The target was YceI from Methylobacillus, possibly only one domain of it: MKKLSVAMLGMGLLLAQSAGADWTLDNEASVLNFVSIKKNTIGEVHRFSQLTGTISQDGAFKASIKLASVNTNIPTRDERMKTMLFDLANFPQADITGKTINAFKAPAAGEVKTEAVKLQLAINGKTIPLETRLRVAGLGKQGLLVSTIEPLLLDAAALGYGEGIDKLREVAQLPSISTVVPVTFSLVFEHQR
The binder was a nanobody, and its starting sequence was: EVQLVESGGGLVRAGGSLRLSCAASLRNSDDSILEMGWFRQDPGKEREFVAAIASSGDLTSYPDSVKGRFTISKDNARNAVYLQMNNLKPEDTAVYYCAVHVLPGGLPDEPVYWGQGTQVTVSS

Here is the predicted structure of the unmutated complex.
């Protein structure tokens, strides 16, 4: 009698927390873009098409980006990025983790909130902290839409991509490609039951 | 507009060799080729990258599946690219497509043109 009651209740609560996320990313409904700038004046929008992610009730979140899913609409450029820029053998994905700064309460359908968040981006063997504000809107079936309000501005040279970007610049016969990389996203999350 | 002429496909036994060729004809003299390469595909499967070579310099790219067996080379005077395929395996059987990445004069678009494809069949 004495060793059952507390362990059973604790196990039940722990299993509920460890059973999975409260929301999971709908990859087909989600988009993540990044921008490259060539010749100082020409911006191009690119995307990654294989995303996963989770949000918990307490506002903790995780996202993963398969770097092999890069799409620049130029297939030979996509392959150059996979072979010259991304070290896919060692670092096949970028990982984002984080939590809302304030207590998270999921918006109801039709409600829109701004959430201040702290992020850790792990990419190319480096981890960098970011802070930003995200828009969170309630969808039907307790879903969430999470989007950037301001673009994230990444320093690709600081991430160790400088040499690979210079190789891409040479192949494209360009005088320059910027190492500042704006990133935006609009992510749809489905509530788990 | 860019026209591509592919050749060199065919039937070969495992362990054999083939050499594919692709030549591009540019209609506009202001256009230039940035890179040429090869992709392959079986029906119902996703296209697979095989090899690419930059027109400027000697930078080449290969996936692990063909590295060491396939060699891409170029002749810039002819706007041509060649794929030497050695030690062929049955899994190399596919339609091989030439791909040409073009920089049109005076435009920011960088289109890719594709050949009609040439069949490579490797029998065991």
């Amino acid at each position: 009698m004495k060793k059952l009651s507390v362990a059973m209740l604790g196990m039940g609560l722990l299993l509920a927390q460890s059973a999975g996320a409260d929301w999971t990313l709908d990859n087909e409904a989600s988009v993540l873009n990044f921008v490259s700038i060539k010749k100082n004046t020409i911006g191009e929008v690119h995307r990654f098409s294989q995303l996963t992610g989770t949000i918990s009730q307490d506002g903790a979140f995780k996202a993963s980006i398969k770097l092999a899913s890069v799409n620049t609409n130029i297939p030979t450029r996509d392959e150059r990025m996979k072979t010259m820029l991304f070290d896919l053998a060692n670092f096949p994905q970028a990982d984002i983790t984080g939590k809302t700064i304030n207590a998270f309460k999921a918006p109801a359908a039709g409600e829109v909130k701004t959430e201040a968040v702290k992020l850790q981006l792990a990419i190319n063997g480096k981890t960098i902290p970011l802070e930003t504000r995200l828009r969170v809107a309630g969808l039907g079936k307790q879903g969430l839409l999470v989007s950037t309000i301001e673009p994230l501005l990444l320093d690709a040279a600081a991430l160790g991509y400088g040499e690979g970007i210079d190789k891409l610049r040479e192949v494209a016969q360009l005088p320059s490609i910027s190492t500042v990389v704006p990133v935006t996203f609009s992510l749809v999350f489905e509530h788990q039951r | 507009e860019v026209q591509l002429v592919e050749s060199g496909g065919g039937l070969v036994r495992a362990g054999g060799s083939l050499r594919l060729s692709c030549a591009a004809s540019l209609r506009n003299s202001d256009d230039s080729i940035l890179e040429m390469g090869w992709f392959r595909q079986d029906p119902g499967k996703e296209r697979e990258f095989v090899a690419a070579i930059a027109s400027s310099g000697d930078l080449t790219s290969y996936p692990d599946s063909v590295k060491g067996r396939f060699t891409i080379s170029k002749d810039n005077a002819r706007n041509a690219v060649y794929l030497q395929m050695n030690n062929l395996k049955p899994e190399d059987t596919a339609v091989y497509y030439c791909a040409v990445h073009v920089l049109p004069g005076g435009l920011p678009d960088e289109p890719v043109y594709w050949g009609q494809g040439t069949q490579v069949t490797v029998s065991s």
Residues are numbered sequentially along each chain as shown. Nothing here was measured: the poses are modelled, and each verdict on binding is a computational call that rests on how a structure prediction model scored the interface.

The first mutation, G105R, put a long, positively charged side chain in place of a bare glycine in CDR3 of the binder. Against the starting design, G105R was predicted to win on binding, by a clear margin. The contacts don't explain why. The starting model had not settled on a pose reliable enough to read contacts from, and in the mutant R105 itself made no lasting contact with the target. The mutant became the best design so far, and the contacts described next are those of that design.

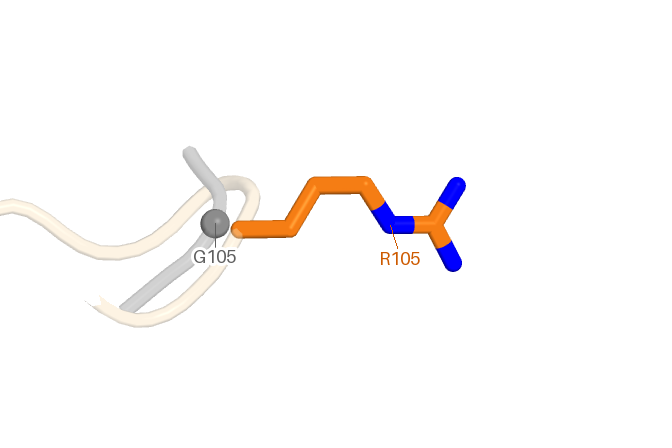
Close-up of G105R in the binder, with the old side chain in gray and the new one in orange; target residues are blue in these views, but none lies close enough to be drawn here. Only one of the repeated predictions is pictured each time, with dashes for its possible hydrogen bonds; the text counts only contacts that most of the models share.

The next mutant carried E35Y, in CDR1. Compared with the best design so far, E35Y in the binder produced much looser predicted binding. E35 had formed a salt bridge with the target's R80, packed against that same residue and hydrogen-bonded to T76, all on one target helix. With Y35 the model no longer gave a reliable pose. A likely reason is that tyrosine is neutral and cannot replace the salt bridge to R80. The mutation was dropped.

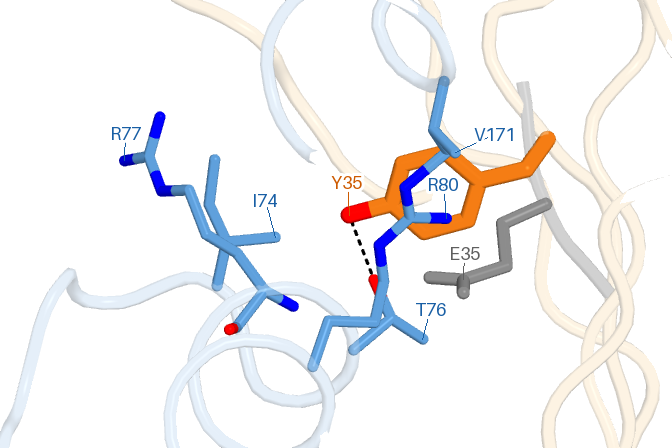
Close-up of E35Y in the binder, with target residues I74, T76, R77, R80 and V171.

V112E changed a hydrophobic residue in CDR3 to an acidic one. The predicted effect of V112E on binding to the target was a probable wash. V112 had made only light contact with I74, P75 and T76 of the target. E112 packed against I74 and T76, and its side chain hydrogen-bonded to T76 and to that residue's backbone. The new polar contacts probably offset the lost hydrophobic ones, with no net gain. The best design so far kept V112.

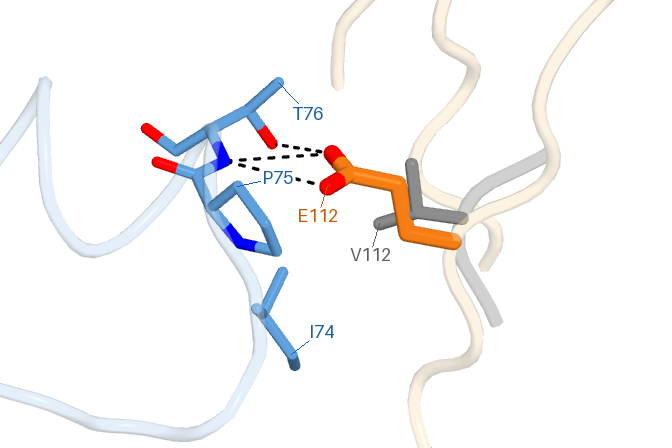
Close-up of V112E in the binder, with target residues I74, P75 and T76.

S56P was a change in CDR2. It appeared to impair predicted binding to the target, and severely. S56 had packed against Q173, in a loop of the target, and with P56 no trustworthy pose remained. Proline restricts the backbone in a way serine does not, so the loop may have been unable to keep its shape. The design went forward with S56.

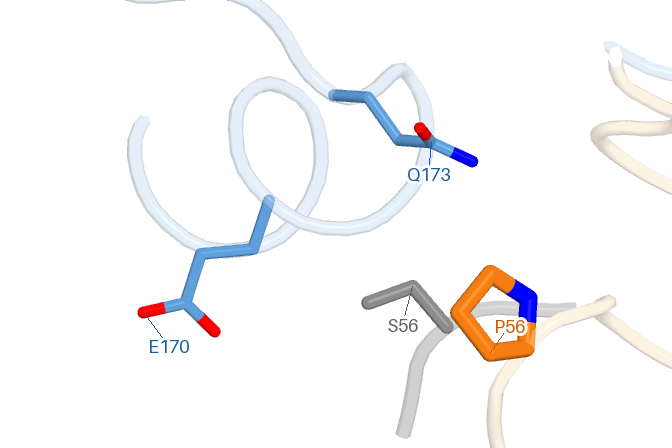
Close-up of S56P in the binder, with target residues E170 and Q173.

P108G replaced a rigid residue with the most flexible one, in CDR3. On the matter of P108G, predicted binding was essentially unaffected. Neither P108 nor G108 made a lasting contact with the target, which fits a position that has little direct part in the interface. P108 stayed.

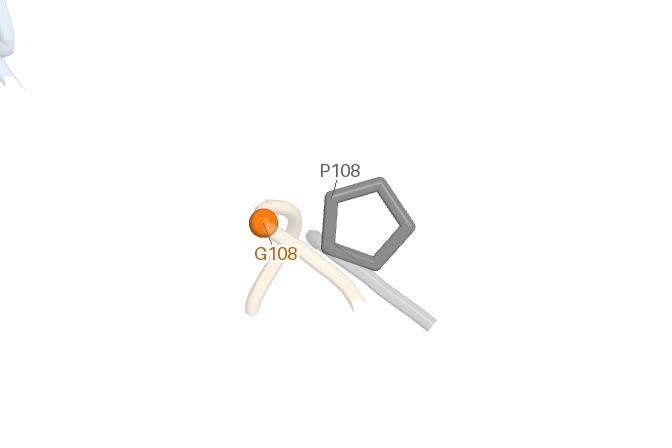
Close-up of P108G in the binder, where no target residue is close enough to be drawn.

T60I, in CDR2, exchanged a small polar side chain for a bulkier, greasy one. In terms of predicted binding, T60I was a large step backward from the best design so far. T60 had only grazed the target's R80, yet with I60 the pose was lost. So slight a contact doesn't account for so large a drop, and the cause remains open. T60 was retained.

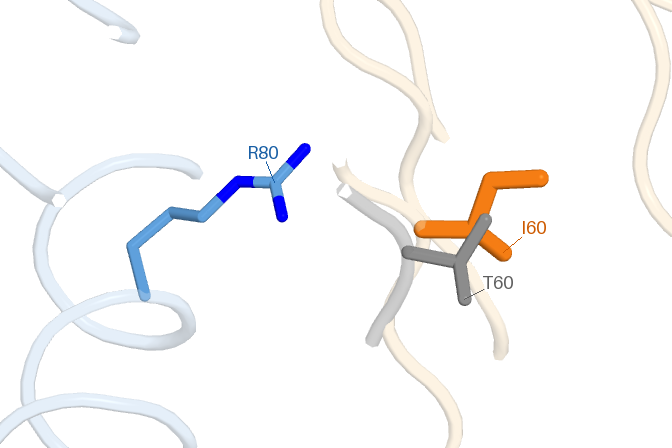
Close-up of T60I in the binder, with target residue R80.

L34I, in CDR1, swapped one hydrophobic residue for another of the same size but a different shape. Against the best design so far, L34I was expected to tie on binding. L34 had packed against A172 and Q173 of the target, while I34 packed against V171 and A172. The hydrophobic contact shifted slightly but survived, which probably explains the even result. L34 was kept.

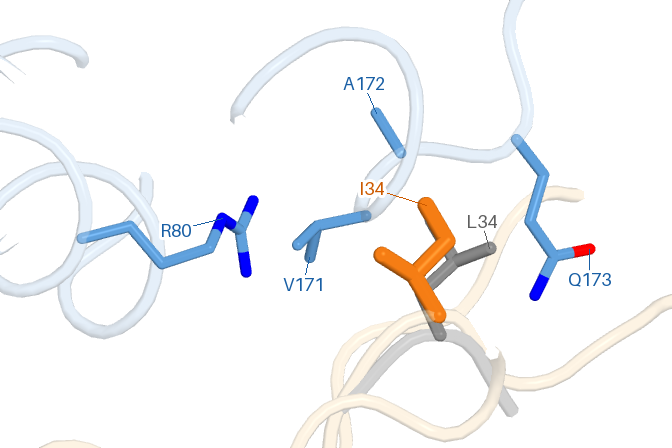
Close-up of L34I in the binder, with target residues R80, V171, A172 and Q173.

L59V shortened a hydrophobic side chain in CDR2. Compared with the best design so far, L59V in the binder produced plainly looser predicted binding. L59 had packed against M84 on a target helix, and its backbone had hydrogen-bonded to R80. The V59 mutant had no dependable pose. Valine is still hydrophobic but smaller, so it may have filled the space beside M84 less well. L59 remained in place.

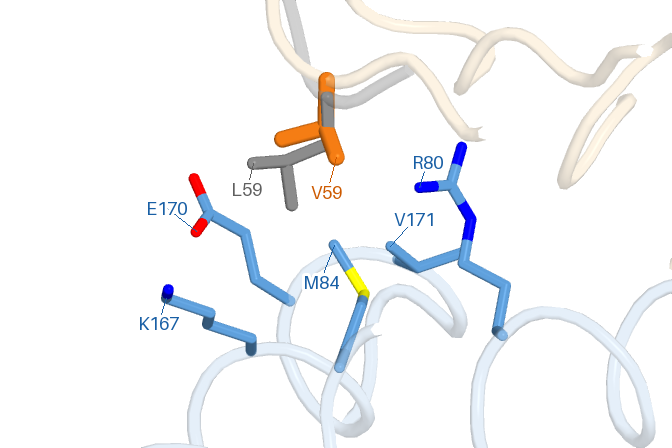
Close-up of L59V in the binder, the mutant laid onto the earlier design's pose, with target residues R80, M84, K167, E170 and V171.

E110D, in CDR3, kept the negative charge but shortened the side chain. The predicted effect of E110D on binding to the target was a probable impairment, and a large one. E110 had formed a salt bridge with K38, on a strand of the target; with D110 the model lost its pose. Since the charge was unchanged, the shorter reach of aspartate is the likelier culprit. E110 was kept.

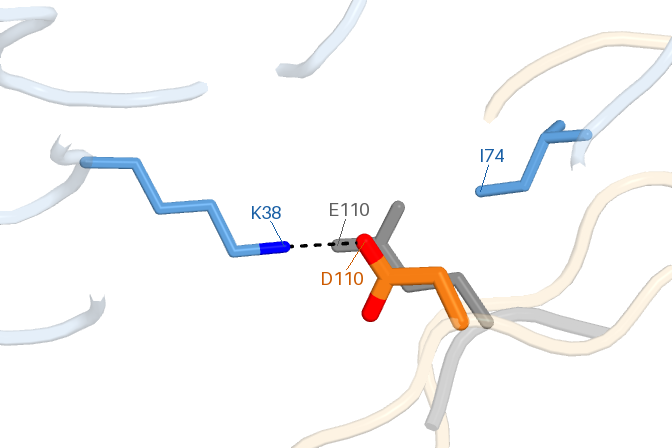
Close-up of E110D in the binder, with target residues K38 and I74.

S56K returned to CDR2, this time with a long, positively charged side chain. S56K appeared to have no real effect on predicted binding to the target. K56 packed against Q173 just as S56 had. Elsewhere in the mutant, the binder's L59 now packed against V171 and its V112 against P75, but these extra contacts brought no predicted gain. Q173 is polar and uncharged, which may be why it accepted either side chain. The best design so far still had S56.

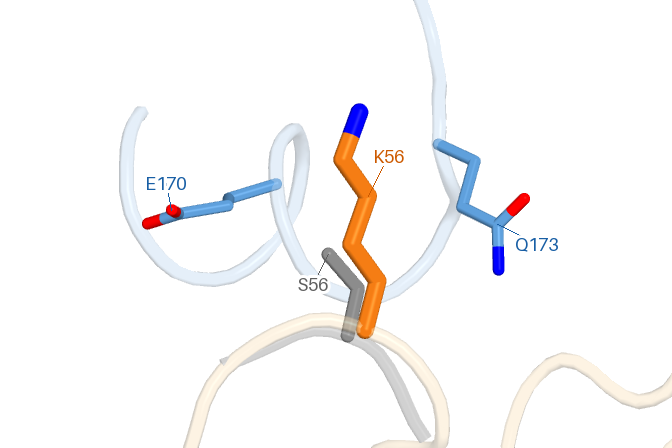
Close-up of S56K in the binder, with target residues E170 and Q173.

S61R placed a large, positively charged side chain at another CDR2 position. On the matter of S61R, predicted binding suffered badly. S61 had hydrogen-bonded to R80 and T83 on the target helix and packed against T83. With R61 no reliable pose was left. Arginine is much bulkier than serine and carries the same charge as R80, so crowding and repulsion are both plausible. The mutation was not carried forward.

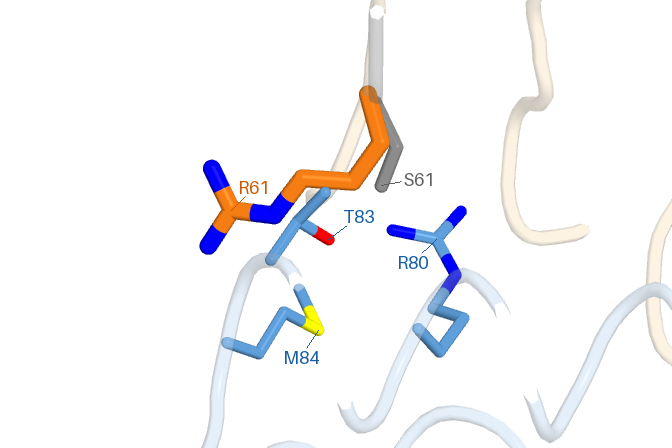
Close-up of S61R in the binder, the mutant laid onto the earlier design's pose, with target residues R80, T83 and M84.

E110N took the charge away from the CDR3 residue that paired with K38. In terms of predicted binding, E110N was a large step backward from the best design so far. The salt bridge to K38 could not form with a neutral asparagine, and the pose was lost again. Asparagine is also shorter than glutamate, so lost charge and lost reach may both have contributed. E110 stayed.

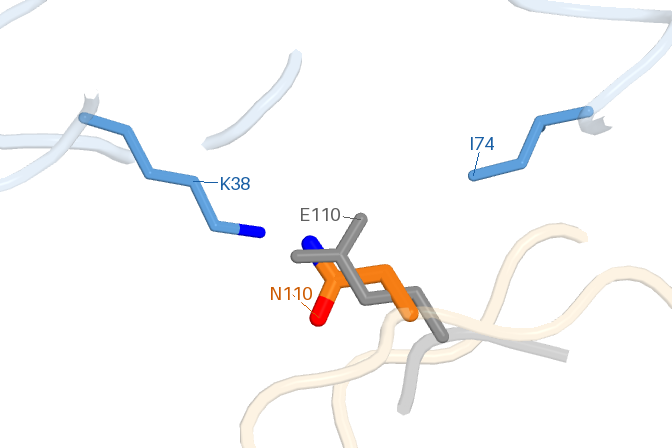
Close-up of E110N in the binder, with target residues K38 and I74.

L34M tried a more flexible hydrophobic side chain in CDR1. Against the best design so far, L34M was predicted to lose on binding, and heavily. L34 had packed against A172 and Q173, and the M34 mutant had no pose that could be trusted. Methionine is hydrophobic and not far from leucine in size, so the contacts alone don't explain why it failed where isoleucine had held level. L34 was kept.

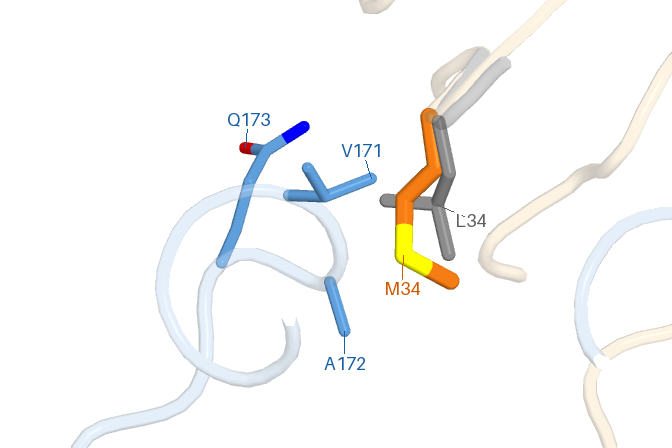
Close-up of L34M in the binder, with target residues V171, A172 and Q173.

S56V put a hydrophobic side chain at the CDR2 position facing Q173. Compared with the best design so far, S56V in the binder produced roughly equivalent predicted binding. V56 packed against Q173, as serine and lysine had. The position seems to care little about polarity or charge as long as that contact is kept. S56 remained.

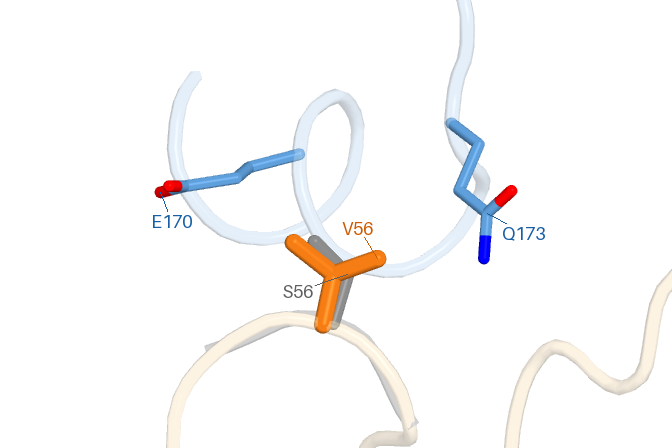
Close-up of S56V in the binder, with target residues E170 and Q173.

L103R exchanged a hydrophobic CDR3 residue for a positively charged one. The predicted effect of L103R on binding to the target was a probable improvement, and a clear one. L103 had made no lasting contact with the target, whereas the R103 side chain hydrogen-bonded to the backbone of A172. The binder's V112 also packed against P75 in this mutant. The new hydrogen bond is a reasonable explanation, since leucine's side chain cannot form one. L103R joined G105R in the best design so far.

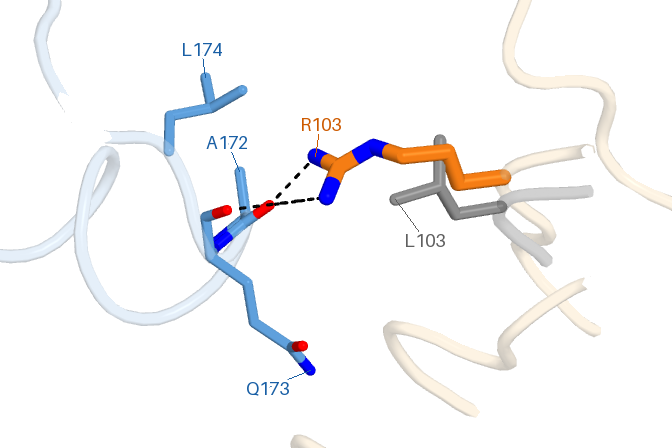
Close-up of L103R in the binder, with target residues A172, Q173 and L174.

L59R brought a charged side chain to the CDR2 position already tested with valine. L59R appeared to impair predicted binding to the target severely. L59 had been packing against M84, and with R59 the pose was no longer reliable. A long, charged side chain is probably a poor substitute for a hydrophobic one beside methionine. L59 was kept.

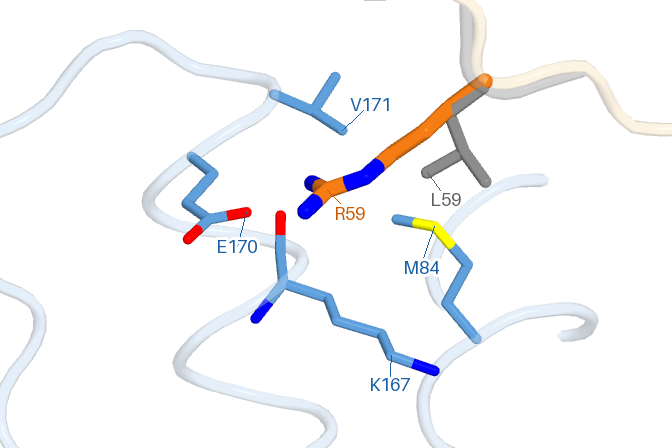
Close-up of L59R in the binder, the mutant laid onto the earlier design's pose, with target residues M84, K167, E170 and V171.

E35D returned to the CDR1 residue that paired with R80, keeping its charge but shortening it. On the matter of E35D, predicted binding improved greatly. E35 had packed against R80 and formed a salt bridge with it; D35 kept the salt bridge and packed against V171 instead. Around it, the binder's I33 gained a backbone hydrogen bond to Q173, and L59 gained one to R80 along with packing against K167, while losing its contact with M84. The retained charge pairing and the wider set of contacts probably both helped. This mutant became the best design so far.

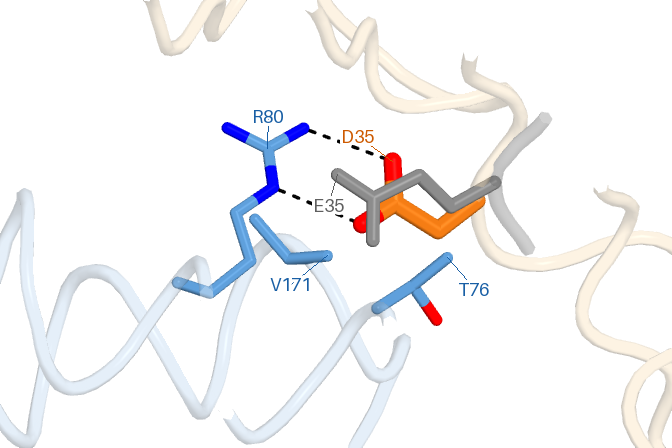
Close-up of E35D in the binder, with target residues T76, R80 and V171.

That design, carrying G105R + L103R + E35D, was the overall best, with predicted binding far better than the starting design's and a confidently modelled interface: EVQLVESGGGLVRAGGSLRLSCAASLRNSDDSILDMGWFRQDPGKEREFVAAIASSGDLTSYPDSVKGRFTISKDNARNAVYLQMNNLKPEDTAVYYCAVHVRPRGLPDEPVYWGQGTQVTVSS

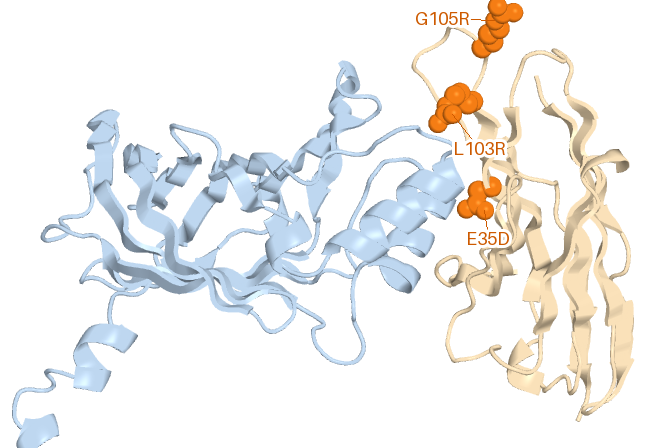
The whole final complex, with the target in pale blue, the binder in pale orange, and the side chains that differ from the start shown as orange spheres.

What this target wants from a binder, as far as the predictions go, is acidic side chains facing its lysine and arginine, with snug hydrophobic and small polar residues around them. At position 35, they favor an acid that pairs with R80, aspartate over glutamate, and disfavor tyrosine. At 110 they favor glutamate opposite K38; neither the shorter acid nor the neutral amide held up. At 59 they favor leucine, which in the final model packs against K167, E170 and V171, over valine or arginine. At 61 a small serine suits R80 and T83, and a bulky positive charge is best avoided.

Other positions are more forgiving, though not without limits. Position 34 accepted leucine or isoleucine but not methionine, and 56 accepted serine, lysine or valine but not proline. Valine and glutamate came out level at 112, as did proline and glycine at 108. Threonine is the safer choice at 60, for reasons the contacts don't show. These comparisons were made before the final changes were in place, so they may not transfer exactly.

Arginine was favored at 103, where it reaches the backbone of A172 even though it sits near the like-charged K38, and at 105, where no contact explains the benefit. The framework residues F39, F49 and W114 also pack against the helix around P75, T76 and E79 in the final model, but they were never varied, so their importance is untested.